Student: This site on secondary thiamine-phosphate synthase enzyme mixes greasy patches with charged side chains and exposed backbone. How does a 66-residue minibinder cover the grease while satisfying the polar groups?

Target: MNLLLEVEEKLAIAQTQTHITYSFAVSDSCRKLNIDFNYSPKTLDNEVLSKEIIEHSLRKYNDGNDPIMEESWTRFLPLKNLITVSVDDPFGFRGACHRHDSEHHLFLAVGSASPGLMPGLLIQGNWSVTLSLHAIVTEVCSFELRVWEGEDAS

Starting binder: QPPYSDELLLLILFVAFPFRVAEEDGSDELPSKEELRERFAEFEEENGGKVKKEAKEAFERFVENW

Computed backbone of the complex, before any changes:
């Protein structure tokens, strides 16, 4: 195991619809690249605040006066944080993991890769991981990102 | 309250569409841009076409960045 990148950060609501990119160097001896990424919380558990957000959003959405706001807001529950991960190698895009879960254990190797990622040569040089912050709905959303080369110890 | 702009609130709501689609399909994968457009059209129809022009424009920006 060789750690290439380790980041822990807290995200705020205003960062919704932004991207964060982290670069790291991959050696000529790398045979497997691993990405561990998680964020929390997954959901906004404050129902009063959720109602306020959803109803306010629906008023901005809808020309009608009131009827859809009374009980229709619940069909948008729960509001969830959503962050997805993509990978670039020195020559371009190596894939993206477009899944809704908040914990990811991904890999890239010559002959295989996690779903959404493109297997192939692990080109020596500068690589990057991009986090796409599709929605941050909680006051704080914390994430951990680790990139390492090698095999699991298990 | 100041961190919640009207556009930000609309974007937060739009993300709820992908989760609803994934749950309906029983899938771990997020929907495509085309599927999001289909679901938004269904949502507009459910609301009798009463979706504001500004919201439709915000939805297209959201999908563009999807």
């Amino acid at each position: 195991m060789n750690l290439l990148l380790e980041v822990e950060e807290k995200l705020a609501i205003a960062q919704t619809q932004t991207h964060i990119t982290y670069s790291f160097a991959v050696s000529d001896s790398c045979r497997k690249l691993n990405i561990d990424f998680n964020y929390s919380p997954k959901t906004l558990d404050n129902e009063v605040l959720s109602k306020e957000i959803i109803e306010h959003s629906l008023r901005k959405y809808n020309d009608g006066n009131d009827p859809i706001m009374e009980e229709s807001w619940t069909r948008f529950l729960p509001l969830k944080n959503l962050i997805t991960v993509s990978v670039d190698d020195p020559f371009g895009f190596r894939g993206a993991c477009h899944r809704h879960d908040s914990e990811h254990h991904l890999f890239l190797a010559v002959g295989s890769a996690s779903p959404g990622l493109m297997p192939g040569l692990l080109i020596q040089g500068n690589w990057s991981v991009t986090l796409s912050l599709h929605a941050i709905v909680t006051e704080v959303c914390s994430f951990e990102l680790r990139v390492w080369e090698g095999e699991d110890a298990s | 309250q100041p961190p919640y702009s009207d556009e930000l609130l609309l974007l937060i709501l739009f993300v709820a569409f992908p989760f609803r689609v994934a749950e309906e399909d029983g899938s771990d994968e997020l929907p495509s841009k085309e599927e999001l457009r289909e679901r938004f059209a269904e949502f507009e129809e459910e609301n009798g076409g009463k979706v504001k022009k500004e919201a439709k424009e915000a939805f297209e920006r959201f999908v563009e960045n999807w």

Tutor: Compare each mutant with the parent, the best design so far. All structures and binding effects here come from computation, not measurement.

Student: Binder P2 has no steady contact, while F19 lies against target K42, K80 and H100. Where does P2L with F19Y stand relative to the parent?

Tutor: Predicted ahead, so both are kept. L2 reaches target E52, I53 and H56, and Y19 adds hydrogen bonds to target K42 and the N81 backbone. Either substitution could explain the gain.

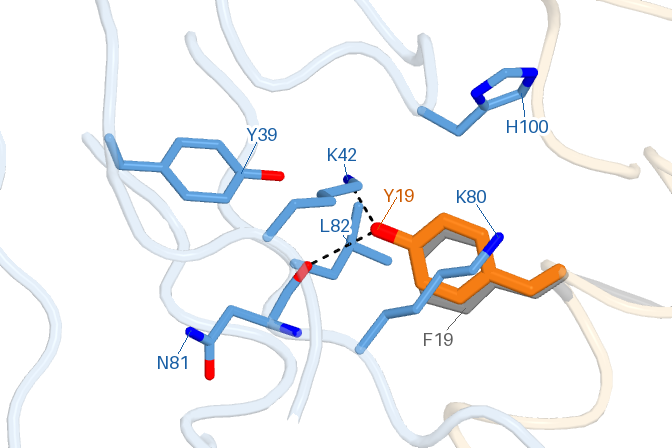
F19Y near target K42 and N81, with the old side chain gray, the new orange and target residues blue. Only one of the repeated predictions is pictured each time, with dashes for its possible hydrogen bonds; the description keeps to bonds found in a majority of the models.

Student: Binder L10 touches target S57, K60 and Y61; N65 grazes Q17 and H134. Would L10F with N65L outcompete the parent?

Tutor: No, it is expected to lose. L65 meets target Q17 and H19, but F10 has no steady contact, perhaps because its ring fits poorly.

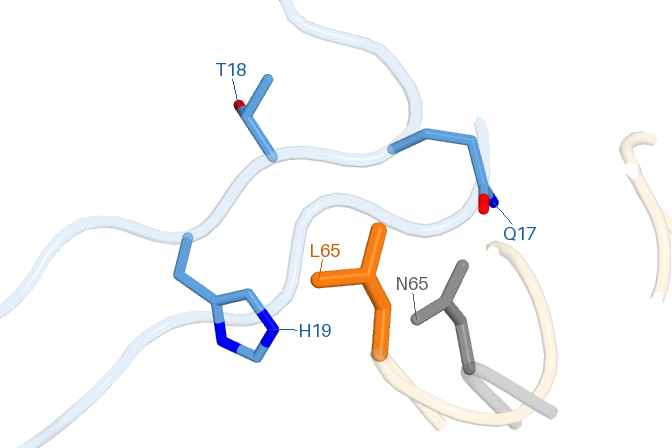
N65L beside target Q17 and H19.

Student: Binder D6 forms a salt bridge with target K60, and K52 contacts target K60 through D63. Does D6W with K52Y gain or lose affinity?

Tutor: It loses predicted affinity. Both rings touch the target, but probably cannot repay the lost salt bridge.

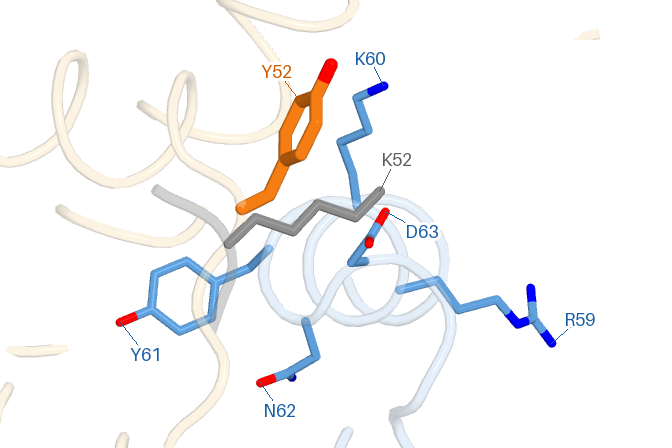
K52Y beside target K60, Y61 and D63.

Student: Binder L13 rests on target S57, L58, Y61 and F76, and F43 on M69. Where does L13M with F43R stand?

Tutor: Behind the parent, as modelled. M13 keeps similar packing, while R43 approaches target R75, suggesting charge repulsion.

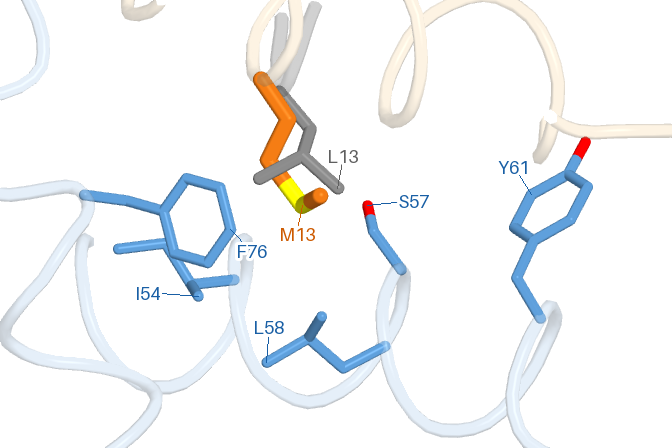
L13M among target I54, L58 and F76.

Student: Binder Y19 hydrogen-bonds to target K42 and N81; N47 touches M69. Would Y19F with N47F outcompete the parent?

Tutor: Plausibly not; they are predicted to be evenly matched, so the parent stays. F19 keeps its packing without those bonds, and F47 meets target L58. Either the hydroxyl matters little or F47 compensates.

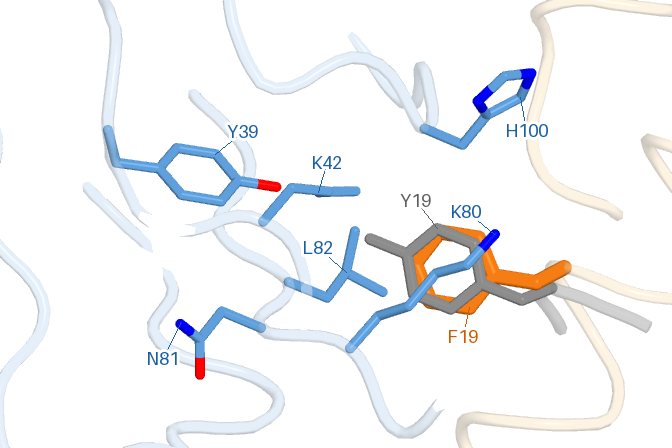
Y19F near target K42 and N81.

Student: Binder L2 covers target E52, I53 and H56. Does L2R gain or lose affinity?

Tutor: Computed affinity falls. R2 pairs with target E139 instead, and binder L10 and L13 lose contacts. The salt bridge apparently cannot replace that packing.

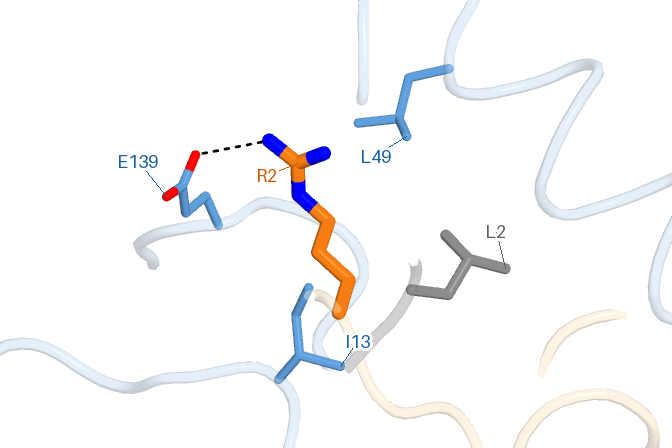
L2R near target E139, with the old binder laid onto the new pose.

Student: Binder Y19's ring lies against target K42, K80, L82 and H100. Where does Y19N stand?

Tutor: Predicted behind. N19 holds no steady contact. Since phenylalanine preserves the packing, the ring seems more important than polarity.

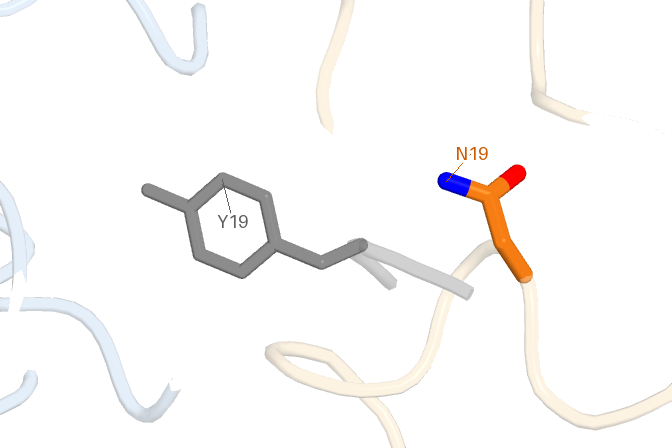
Y19N, with the old binder laid onto the new pose and no target residue close enough to draw.

Student: Binder R20 sits near target R75; D28 pairs with target R99 but neighbours D101. Would R20K with D28N outcompete the parent?

Tutor: Yes, the prediction suggests so, and both carry forward. K20 hydrogen-bonds to target R75's backbone, and N28 trades the salt bridge for a hydrogen bond to target D101. Less repulsion between like charges may explain it.

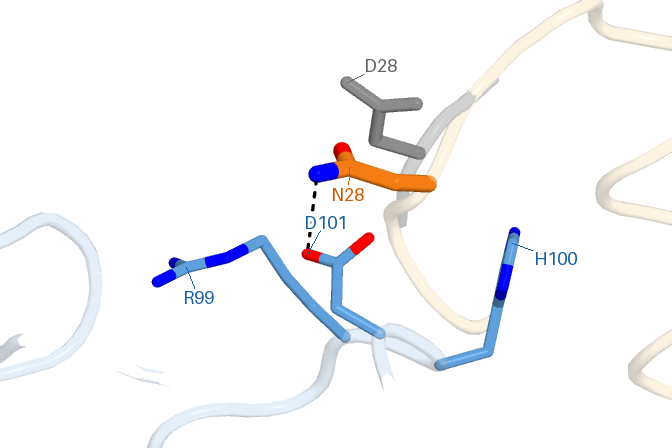
D28N beside target R99, H100 and D101.

Student: Binder L8 leans on target I13 and T16. Does L8T gain or lose affinity?

Tutor: It gains predicted affinity and becomes the parent. T8 only brushes those residues, and contacts elsewhere both form and vanish, leaving no clear explanation.

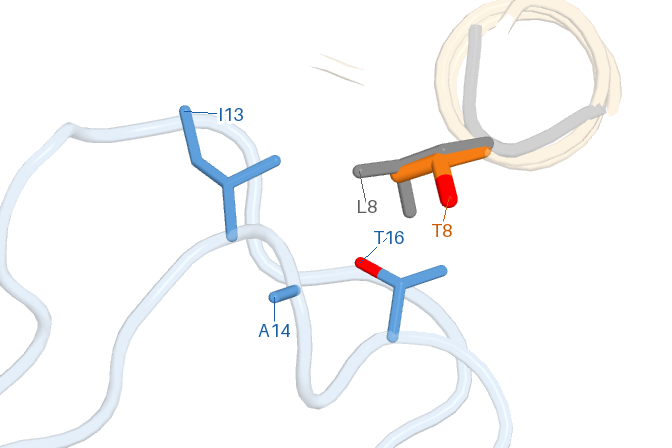
L8T beside target I13 and T16.

Student: Binder Y4 touches target I13, L9 touches I53 and H56, and V15 touches L82, H134 and A135. Where does the Y4Q, L9F, V15L mutant stand?

Tutor: Far behind in the predictions. Q4 loses steady contact, F9 shifts to target S57, and L15 retains only target A135. Lost packing and crowding are both plausible causes.

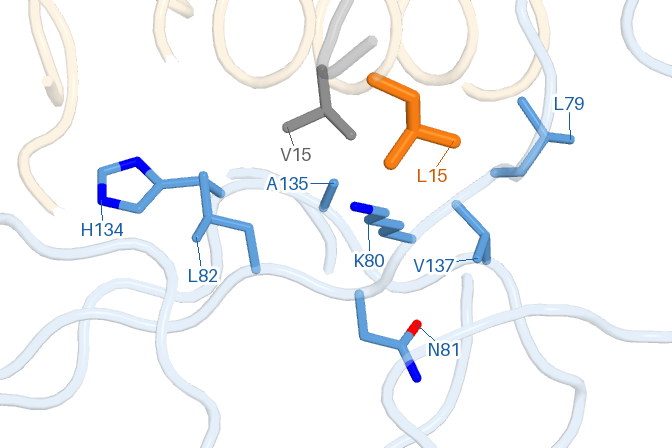
V15L near target L82, H134 and A135.

Student: Binder I12 meets target L79 and V137; K52 binds the target's K60 and Y61 backbone. Would I12M with K52S outcompete the parent?

Tutor: Yes, it is expected to, and both stay. M12 spans target I13, I53 and V137, while S52 preserves both hydrogen bonds. Flexible methionine may suit this greasy patch, though its effect is not isolated.

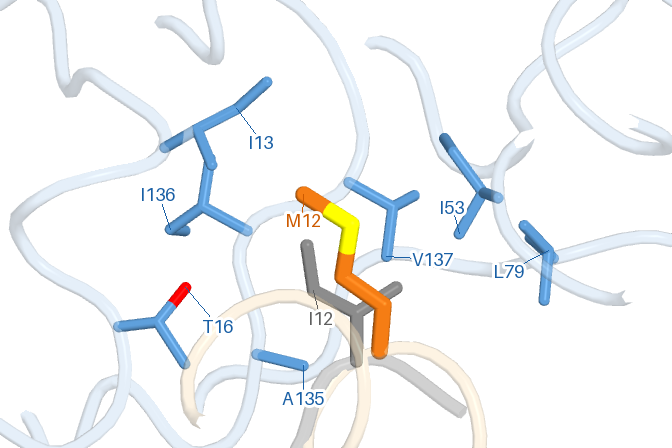
I12M among target I13, I53 and V137.

Student: Binder L2 touches target E52 and I53, A22 grazes H100, and N65 hydrogen-bonds to Q17. Do L2I, A22S and N65L together gain or lose affinity?

Tutor: They lose a great deal of modelled affinity. I2 and S22 keep similar contacts, but L65's side chain cannot hydrogen-bond, and binder K20 loses its bond to target R75. Those losses may contribute without fully explaining the drop.

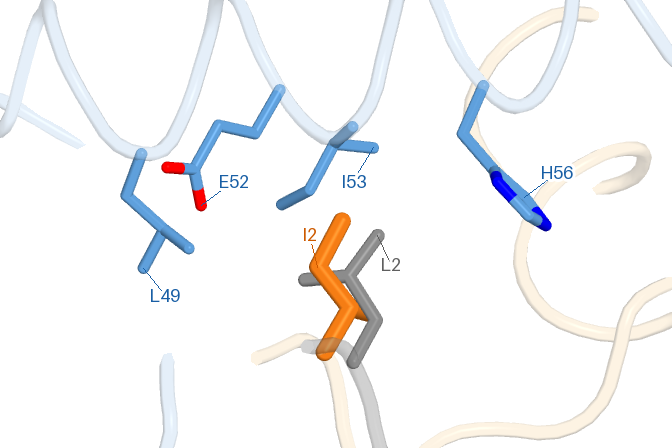
L2I beside target E52 and I53.

Student: Binder Y19 bonds to target K42 and N81, and N28 to D101. Where does Y19F with N28D stand?

Tutor: Behind, by computation. Those bonds disappear, although D28 regains the salt bridge with target R99. Since Y19F is tolerated alongside N47F, negative charge near target D101 is the likelier cause.

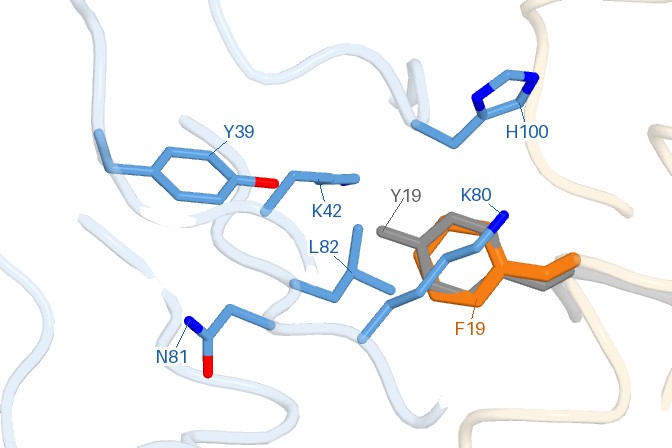
Y19F near target K42, N81 and H100.

Student: Binder N65 bonds to target Q17, and W66 covers L82, H98 and H134. Would N65S with W66K outcompete the parent?

Tutor: No, it is predicted to lose heavily. S65 keeps the bond, but K66 touches only target H134, which points to the loss of tryptophan's broad ring.

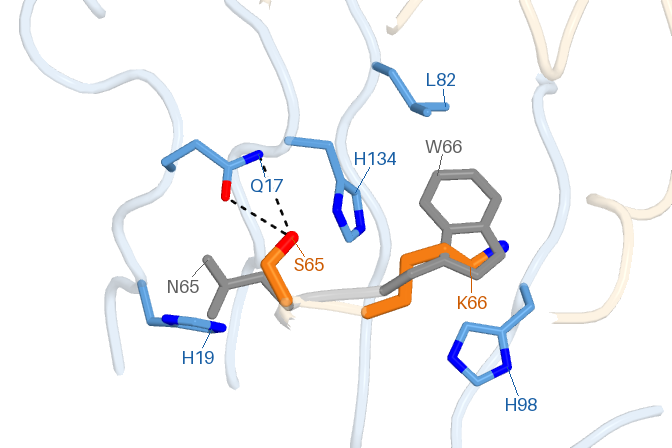
W66K and N65S near target Q17, L82, H98 and H134.

Student: Binder L11 contacts target T16 and Q17; M12 contacts I13, I53 and V137. Does L11F with M12A gain or lose affinity?

Tutor: Neither; predicted affinity is about conserved, and the parent stays. F11 keeps the same partners, while A12 makes only glancing contact. Methionine may be dispensable, or F11 may compensate.

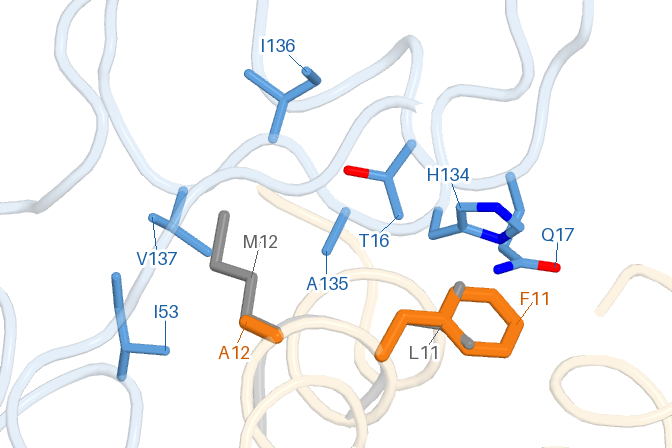
M12A and L11F near target T16, Q17, I53 and V137.

Student: Binder L13 touches target I54, S57, L58 and F76, V15 touches L82 and A135, and D25 has no steady partner. Where does the L13M, V15T, D25L mutant stand?

Tutor: Predicted ahead, so all three are kept. M13 has the same neighbours, L25 still has no steady partner, and T15 hydrogen-bonds to target K80's backbone. Threonine may help by offering a hydroxyl at valine's size, but no mutant tests it alone.

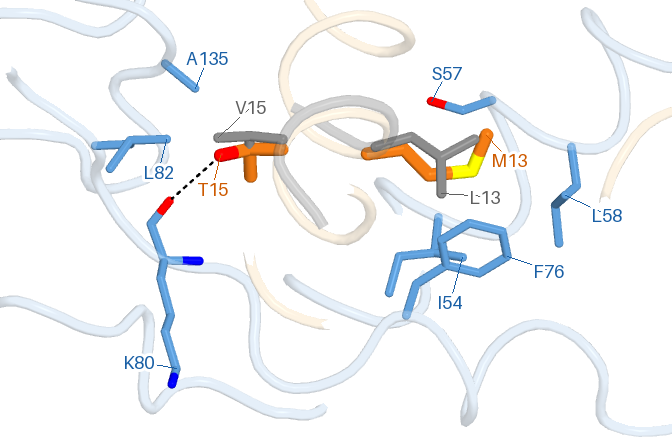
L13M and V15T near target L58, F76, K80 and A135.

Student: Which design is best overall?

Tutor: That one, predicted to bind far better than the start. It carries P2L, L8T, I12M, L13M, V15T, F19Y, R20K, D25L, D28N and K52S.

Final binder: QLPYSDETLLLMMFTAFPYKVAEELGSNELPSKEELRERFAEFEEENGGKVSKEAKEAFERFVENW

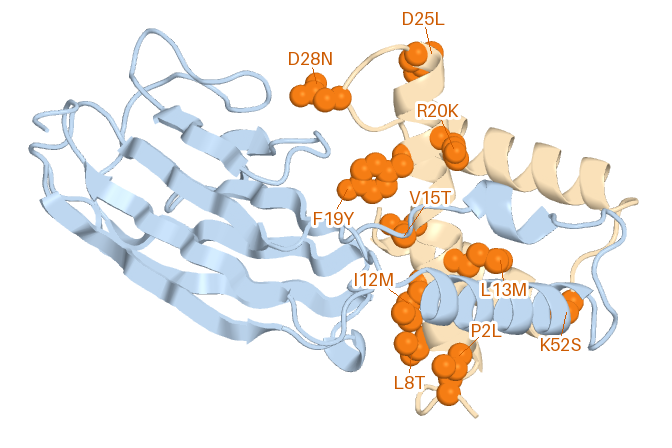
The final complex, with the target pale blue, the binder pale orange and side chains differing from the start as orange spheres.

Student: What does this target want from a binder?

Tutor: The predictions favor nonpolar side chains against the target's helices: leucines at binder positions 2, 9 and 10, and methionine or leucine at 13. They also favor an aromatic ring at 19 and tryptophan at 66, both against target L82.

Among polar binder residues, they favor D6 opposite target K60, compact T15 by the target's K80 backbone, neutral N28 beside target D101, and a hydrogen-bonding residue at 65 for target Q17. Threonine beats leucine at 8, for unclear reasons.

They argue against arginine at binder position 2 and asparagine at 19. Less certainly, because these substitutions come in combinations, they discourage positive charge at 43, negative charge at 28, leucine at 65, lysine at 66, and extra bulk at 9, 10 or 15.